Student: The target is a glyoxalase from Thiotrichales, possibly just one domain of it: MLETLKKPGRFCWNGLVTHDVDGAKQFYSELFGWQMEDTVCGEMSLTILSVDGDEIGDIMKMPEDVGETPSMWGGYVTVEDVDLSAARAVKMGGAICVPAQDIPDCGRFCVIKDPQGAMLSLFSHSK

The starting nanobody, numbered sequentially like the target, is: EVQLVESGGGLVQAGGSLRLSCVASGITLYGITVAWYRQPPGNERDWVATIFGGLRFAADSVKGRFTVSRDNAKNTLYLQMNSLEPEDTATYYCWDAFDDIWGQGTLVTVSS

Predicted structure:
């Protein structure tokens, strides 16, 4: 099941950035029965979400200095090479919102915008 | 009529600081993805920093030196630039990713 989520072209992960992490943990654990595990990736604190031992996403705290930014979920699609996929997205009429960056010990990601204005994160796993 | 207007550019000595502003009109910056790009003389536009979903991202070349922020009450995006180097010389643009709108730019010149 974890290996299936790593296949290119699939949604691999879902991330929530929220103003109230404890409230979100309580809400989703009661609503869906998700297991929650607080951890650190690099210097980032996050809560890993899992169902039946399968990790499905995370919850992160909204930075204090961004004001009234809405709490939002975002999806991640697994690709083999984030840099190549991002370059191709641009050639196809999309745009880059966050250029490809390494996430230490986790992988590499970027954020694209499709030609219709929707944002999507792309991710490739560490080798 | 959506407009972005950058300001705060100028001439500064290496090691100095500047704070750029990007004031939006015709759209609220609340809740949308906004970014700073720069175009060095004779070169292509390079990404500097983005606010996406409340998270801040910056290019490796400016991490730790530049900080992007937003003041929703003033409908303004900021770029705080510290420890400036001559390589930071460029015209700086703000970008509203939601509407795909660019400002006209503000020139920053860093002398050695």
């Amino acid at each position: 099941m974890l290996e299936t989520l790593k296949k290119p072209g699939r949604f691999c992960w879902n991330g929530l950035v929220t103003h109230d992490v404890d409230g979100a943990k309580q809400f989703y654990s009661e609503l869906f029965g998700w297991q929650m595990e607080d951890t650190v990736c690099g210097e980032m604190s996050l809560t890993i979400l899992s169902v039946d031992g399968d990790e499905i996403g995370d919850i992160m705290k909204m930075p204090e200095d961004v004001g009234e930014t809405p709490s939002m979920w975002g999806g991640y699609v697994t690709v083999e090479d984030v840099d190549l996929s991002a370059a191709r997205a641009v050639k196809m009429g999309g745009a880059i919102c966050v250029p490809a960056q390494d996430i230490p010990d986790c992988g590499r990601f970027c954020v694209i915008k499709d030609p219709q204005g929707a944002m999507l994160s792309l991710f490739s796993h560490s080798k | 009529e959506v407009q972005l207007v950058e300001s705060g550019g100028g001439l500064v000595q290496a090691g100095g600081s500047l704070r750029l502003s990007c004031v939006a009109s015709g759209i609220t910056l609340y809740g949308i993805t906004v970014a700073w790009y720069r175009q060095p003389p004779g070169n292509e536009r390079d990404w500097v920093a983005t606010i996406f979903g409340g998270l801040r991202f910056a290019a490796d070349s400016v991490k730790g030196r530049f900080t992007v922020s937003r003041d929703n009450a003033k409908n303004t995006l900021y770029l705080q630039m510290n420890s400036l180097e001559p390589e930071d010389t460029a015209t700086y643009y703000c970008w509203d990713a939601f509407d795909d709108i660019w400002g006209q730019g503000t020139l920053v010149t860093v002398s050695s």

Tutor: All structures and binding effects here are inferred by computation, not observed.

Student: What does p.Ala97Gln do in the binder's CDR3? The backbone of Ala97 hydrogen-bonds to target Lys113.

Tutor: That design ranks worse than the start, and no reliable binding arrangement emerges. Glutamine offers the same backbone, so its longer side chain may be hard to accommodate.

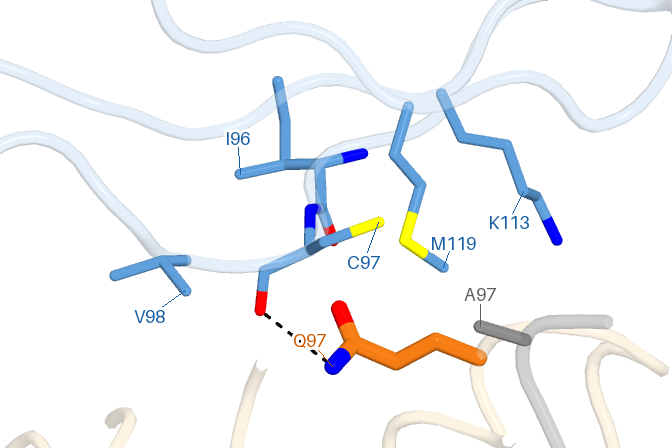
The p.Ala97Gln site near target Cys97, Lys113 and Met119, with the old side chain gray, the new one orange and target residues blue. Dashes in these pictures mark polar contacts in a single prediction; the text goes by what most predictions agree on, which may be fewer bonds.

Student: What about p.Gly54Asp with p.Phe98Ile? Gly54 in CDR2 grazes target Met62, Pro63, Val66 and Thr69, while Phe98 in CDR3 brushes target Lys113.

Tutor: The pair ranks far worse, with no dependable placement. Aspartate might be unwelcome near the target's acidic Glu64 and Asp65, but either substitution could be responsible.

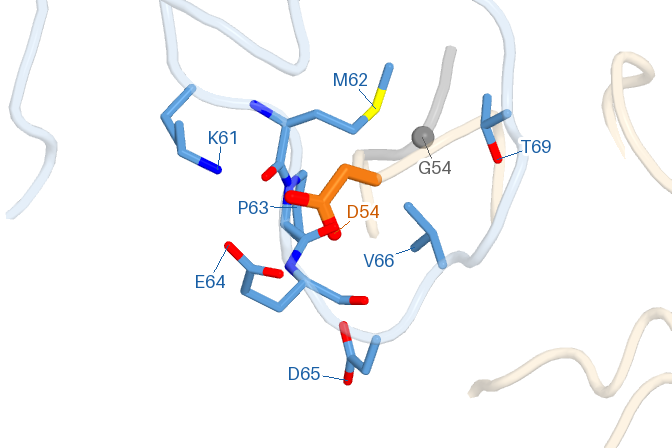
The p.Gly54Asp variant overlaid on the earlier pose, beside the target loop from Met62 to Val66.

Student: Suppose we combine p.Ala58Thr, where CDR2 just reaches target Gln101, with p.Ala97Glu at the backbone bond to target Lys113?

Tutor: This ranks far worse, and its position on the target is uncertain. Glutamate might seem a natural partner for lysine, but like glutamine it may be too long here. Thr58 could also contribute.

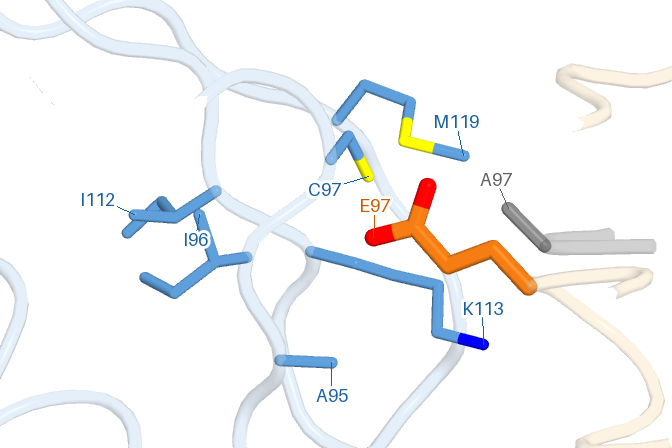
The p.Ala97Glu variant overlaid on the earlier pose, near target Ala95, Cys97 and Lys113.

Student: And p.Thr50Phe with p.Arg56Asn in CDR2? Thr50 hydrogen-bonds to the backbone of target Cys97 and rests against Val98. Arg56 forms a salt bridge with target Asp65.

Tutor: They rank far worse, leaving no trustworthy model of the complex. Phenylalanine has no hydroxyl and asparagine no charge, so both polar links are probably forfeited. Their separate costs are unknown.

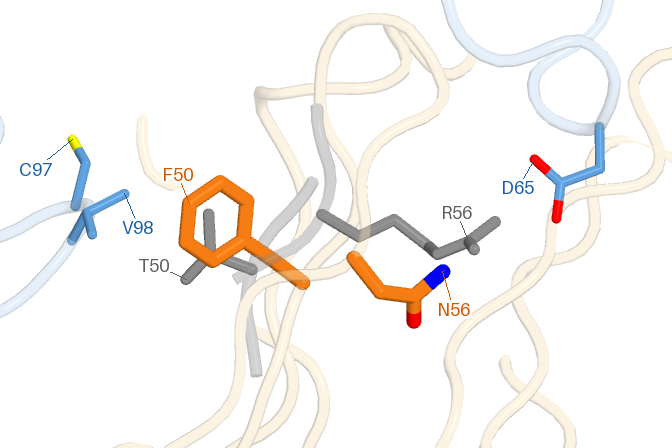
The p.Thr50Phe and p.Arg56Asn variant overlaid on the earlier pose, with target Asp65, Cys97 and Val98.

Student: Binder Phe57, also in CDR2, lies against target Val98 and Phe109. How does p.Phe57Leu fare?

Tutor: It ranks far worse and cannot be placed with confidence. Leucine is still hydrophobic, which suggests this patch needs the breadth of an aromatic ring.

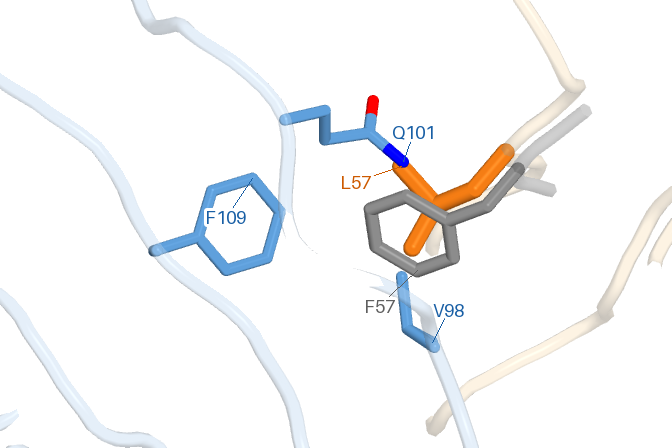
The p.Phe57Leu site with target Val98, Gln101 and Phe109.

Student: What of p.Gly31Arg in CDR1 with p.Asp100Gln in CDR3? The old residues lightly touch target Pro70 and Lys113, respectively.

Tutor: The design ranks worse, with its docking unresolved. Adding a long cation and removing an anion near a target lysine could each hurt. The starting sequence remains the working design.

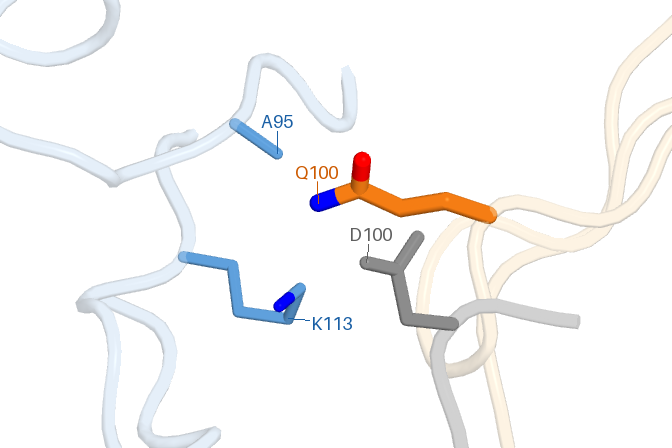
The p.Asp100Gln site with target Ala95 and Lys113.

Student: How about p.Gly53Leu and p.Leu55Phe in CDR2? Gly53 skims target Val17, Met62 and Thr69, and Leu55 sits against Val17 and Pro63.

Tutor: Together they rank better and become the working design. Leu53 meets target Val17 and Met72, while Phe55 keeps the old contacts and adds Met60. Binder Ile32 also gains target Pro70, though binder Trp47 and Thr50 lose target Val98. Fuller coverage of a hydrophobic patch is the likely benefit, and the credit belongs to the pair.

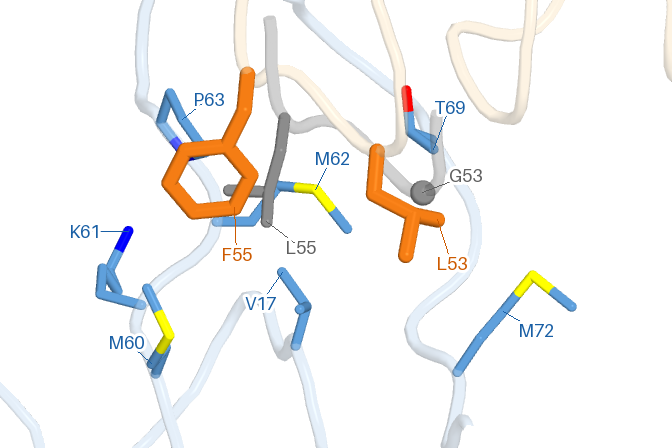
The p.Gly53Leu and p.Leu55Phe sites with target Val17, Met60, Pro63 and Met72.

Student: In that design, Phe57 contacts target Val98, Gln101 and Phe109, and Phe98 leans on target Met119. What follows from p.Phe57Ile with p.Phe98Leu?

Tutor: The result ranks far worse. Ile57 retains Val98 and Gln101 but loses Phe109, and Leu98 only brushes target Lys113. Given the earlier leucine result at 57, I suspect the loss of that ring.

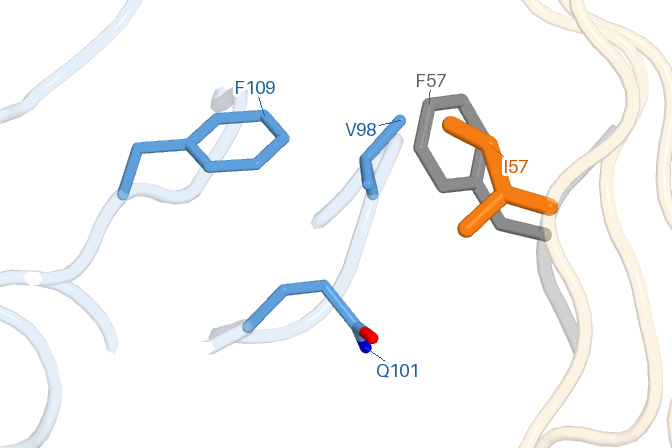
The p.Phe57Ile site with target Val98, Gln101 and Phe109.

Student: Binder Asp100 now has a salt bridge to target Lys113. Does p.Asp100Glu matter?

Tutor: It ranks about the same and is not kept. Glu100 preserves the bridge and reaches target Ala95, while other contacts come and go. Either acid appears adequate here.

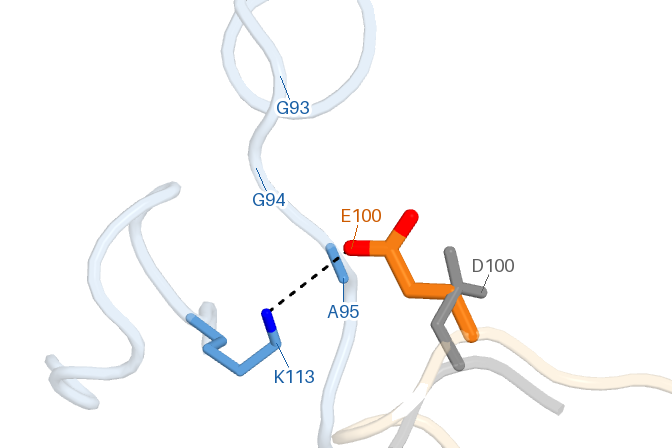
The p.Asp100Glu site with target Ala95 and Lys113, the old binder overlaid on the new pose.

Student: What about p.Gly31Ala with p.Phe98Leu? The backbone of Gly31 hydrogen-bonds to target Thr69, and Phe98 rests on target Met119.

Tutor: They rank roughly level with the working design, which stays. Ala31 keeps the bond and nestles against target Val66 and Thr69, and Leu98 still reaches Met119. Leucine seems tolerable at 98, strengthening the suspicion about Ile57.

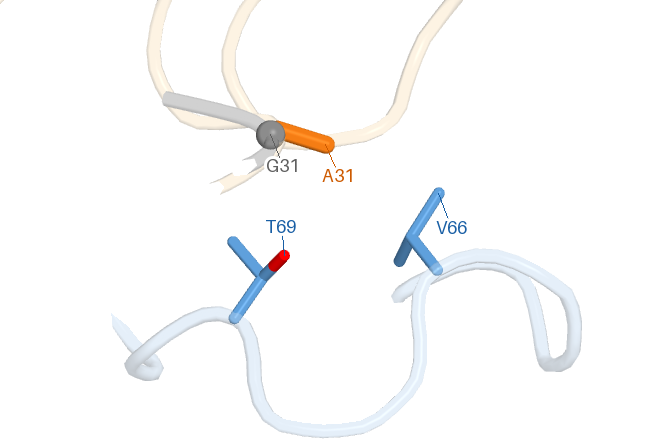
The p.Gly31Ala site with target Val66 and Thr69.

Student: Phe55 covers target Val17, Met60 and Pro63, and Ala58 grazes target Gln101. What happens with p.Phe55Leu and p.Ala58Gly?

Tutor: This combination ranks worse. Leu55 loses Pro63, and neighboring Leu53 loses target Val17, while Gly58 still grazes Gln101. The smaller side chain at 55 probably covers the patch less well, although glycine could also loosen the backbone.

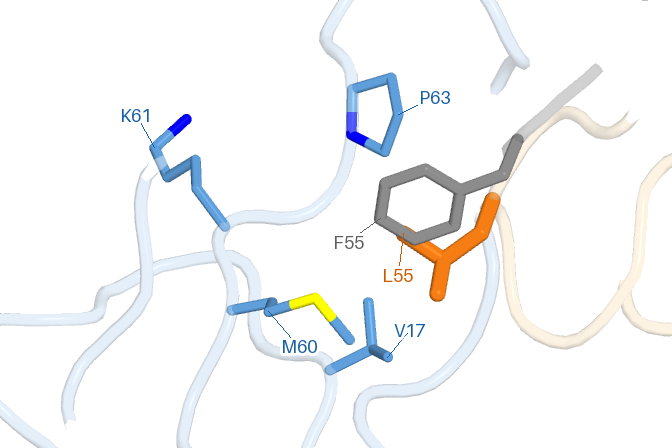
The p.Phe55Leu site with target Val17, Met60 and Pro63.

Student: And p.Phe52Tyr with p.Phe98Leu? Phe52 in CDR2 lies on target Val98 and Val111, and Phe98 on target Met119.

Tutor: That ranks better, so both join the working design. Tyr52 keeps the valines, Leu98 only skims Met119, and binder Thr33 loses Met119. These contacts don't explain the gain. Leu98 brought no evident benefit alongside Ala31, which hints at the tyrosine, but neither substitution appears alone.

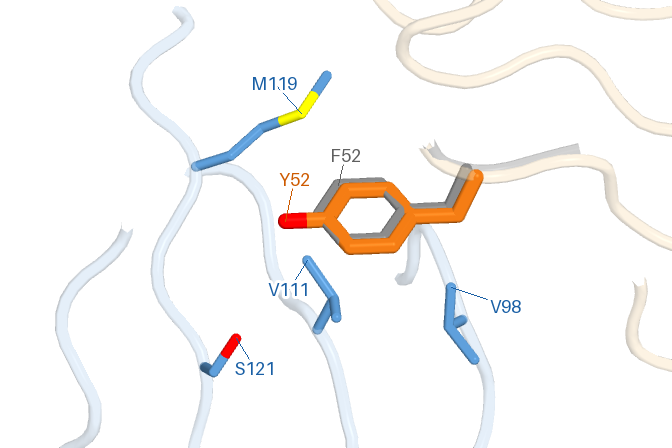
The p.Phe52Tyr site with target Val98, Val111, Met119 and Ser121.

Student: What does p.Phe57Ser do, where the ring meets target Val98, Gln101 and Phe109?

Tutor: It ranks far worse, and no convincing complex is predicted. Small, polar serine presumably leaves the patch uncovered. Like leucine and isoleucine, it lacks the broad ring.

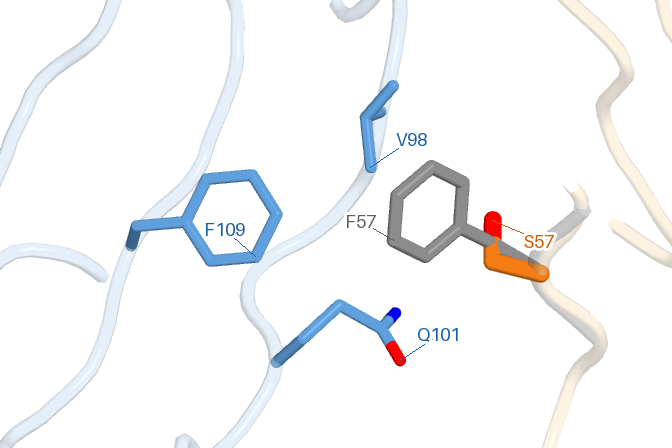
The p.Phe57Ser variant overlaid on the earlier pose, with target Val98, Gln101 and Phe109.

Student: Consider p.Thr50Tyr with p.Leu53Phe. Thr50 bonds to the backbone of target Cys97, and Leu53 touches target Val17 and Met72.

Tutor: The design ranks far worse. Tyr50 lies against target Cys97, Val98 and Pro99 but lacks the hydrogen bond. Phe53 adds target Met62 and Thr69, yet binder Ile32, Arg70 and Trp95 lose their respective contacts with target Met72, Thr69 and Ala95. Either ring may be pushing the surrounding interface out of place.

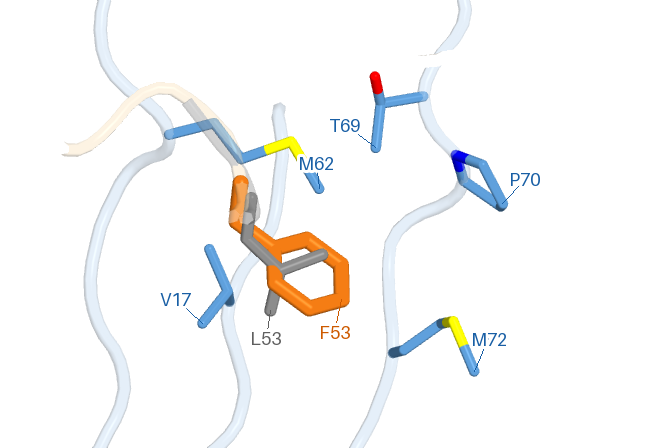
The p.Leu53Phe site with target Val17, Met62, Thr69 and Met72.

Student: How do p.Leu53Tyr and p.Gly54Ala compare? Leu53 has target Val17 and Met72 as partners, and Gly54 passes close to target Pro63, Asp65 and Val66.

Tutor: They rank far worse. Tyr53 trades both hydrophobic partners for target Thr69. Ala54 meets Pro63, but binder Phe55 loses Val17 and Pro63, and binder Arg70 loses its bond to the Val66 backbone. Extra bulk at either position may unseat the loop.

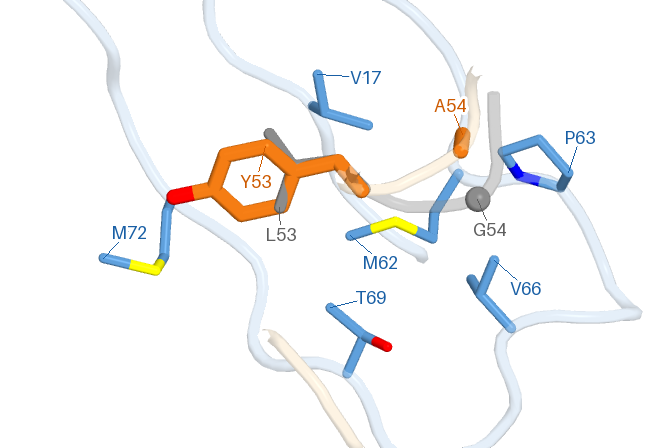
The p.Leu53Tyr and p.Gly54Ala sites with target Val17, Pro63, Thr69 and Met72.

Student: In CDR1, Thr33 sits against target Cys97. What about p.Thr33Ser?

Tutor: This ranks better and is carried into the working design. Ser33 keeps Cys97 and also contacts target Met119. Dropping a methyl group may let the surfaces settle closer while preserving the hydroxyl.

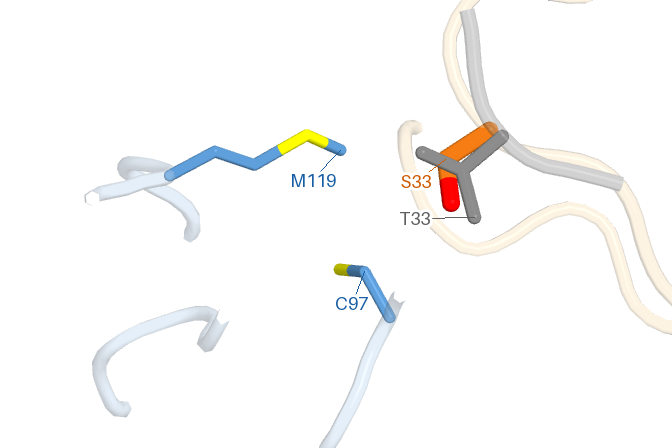
The p.Thr33Ser site with target Cys97 and Met119.

Student: Binder Val34 in CDR1 and Ala58 in CDR2 make no lasting target contact at this point. What do p.Val34Ile and p.Ala58Tyr do?

Tutor: The ranking is essentially unchanged, and neither is adopted. The new side chains also stay clear of the target, which may explain the tolerance, although binder Ile32 and Arg70 lose contacts with the target loop from Val66 to Pro70.

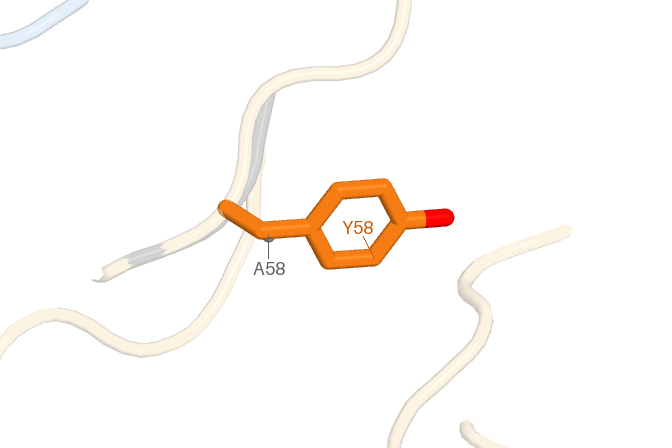
The p.Ala58Tyr site, with no target residue near enough to draw.

Student: What about p.Phe55Val, at the ring covering target Val17, Met60 and Pro63?

Tutor: It ranks worse. Val55 makes only glancing contact with Met60. This substitution comes alone, so it supports the inference that position 55 needs reach as well as hydrophobicity.

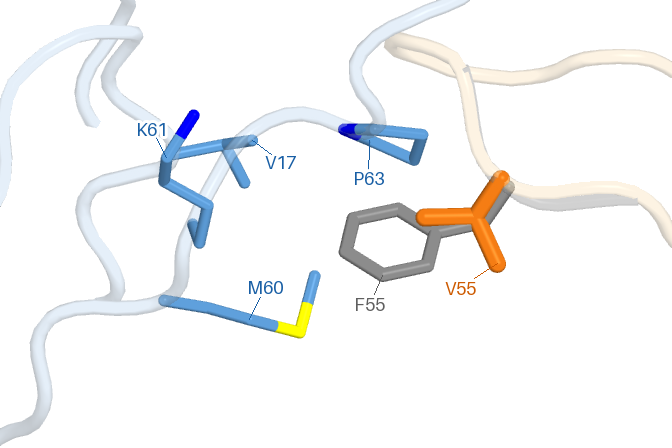
The p.Phe55Val site with target Val17, Met60 and Pro63.

Student: And p.Tyr30Ser with p.Gly54Ala? Tyr30 in CDR1 rests on target Pro70 and bonds through its backbone to Thr69. Gly54 brushes target Pro63 and Val66.

Tutor: These rank worse. Ser30 has no persistent contact, and although Ala54 touches Pro63, binder Ile32, Ser33 and Phe55 lose target Pro70, Cys97 and Val17, respectively. Phe55 also lost Val17 in the other Ala54 design, so the methyl may disturb the loop, but the missing tyrosine could matter as much.

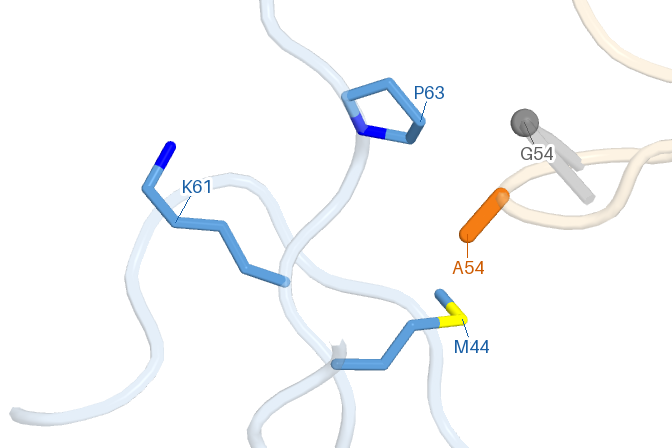
The p.Gly54Ala site with target Met44, Lys61 and Pro63, the old binder overlaid on the new pose.

Student: Which design is best overall?

Tutor: The one with p.Thr33Ser, p.Phe52Tyr, p.Gly53Leu, p.Leu55Phe and p.Phe98Leu. It ranks far better than the start, and its predicted interface is moderately confident: EVQLVESGGGLVQAGGSLRLSCVASGITLYGISVAWYRQPPGNERDWVATIYLGFRFAADSVKGRFTVSRDNAKNTLYLQMNSLEPEDTATYYCWDALDDIWGQGTLVTVSS

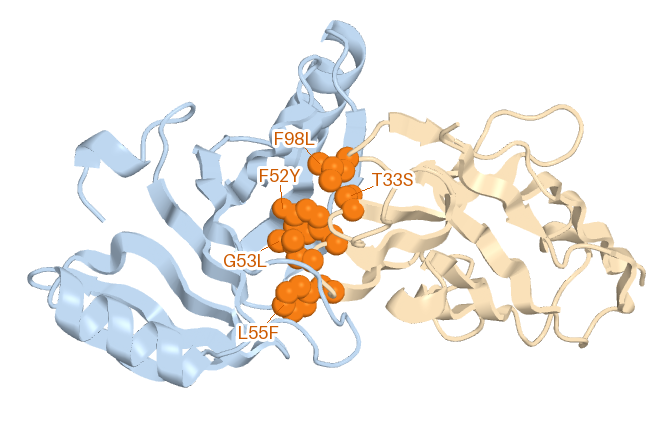
The whole final complex, with the target pale blue, the binder pale orange and side chains that differ from the start as orange spheres.

Student: What does this target want from a binder?

Tutor: The predictions favor well-fitted hydrophobic coverage, mostly from CDR2. Binder Phe57 has the clearest support, with its ring against target Val98, Gln101 and Phe109. Beside it, Tyr52 covers target Val98 and Val111. On the other patch, they favor a medium aliphatic Leu53 against target Val17 and Met72, and a broad Phe55 across Val17, Met60 and Pro63. In CDR1, a small Ser33 suits target Cys97 and Met119, while Tyr30 and Ile32 hold target Pro70. Binder Trp47 rests on target Pro99, and binder Trp95 on target Ala95 and Ile96.

The modelled polar links run from binder Arg56 to target Asp65, from binder Arg70 and Asn72 to the target's Val66 backbone, and from the backbone of binder Ala97 to target Lys113.

The predictions argue against smaller side chains at binder positions 55 and 57, and long ones at 97. With less certainty, because those substitutions came in pairs, they also disfavor rings at 50 or 53, anything larger than glycine at 54, and giving up Tyr30 or Arg56.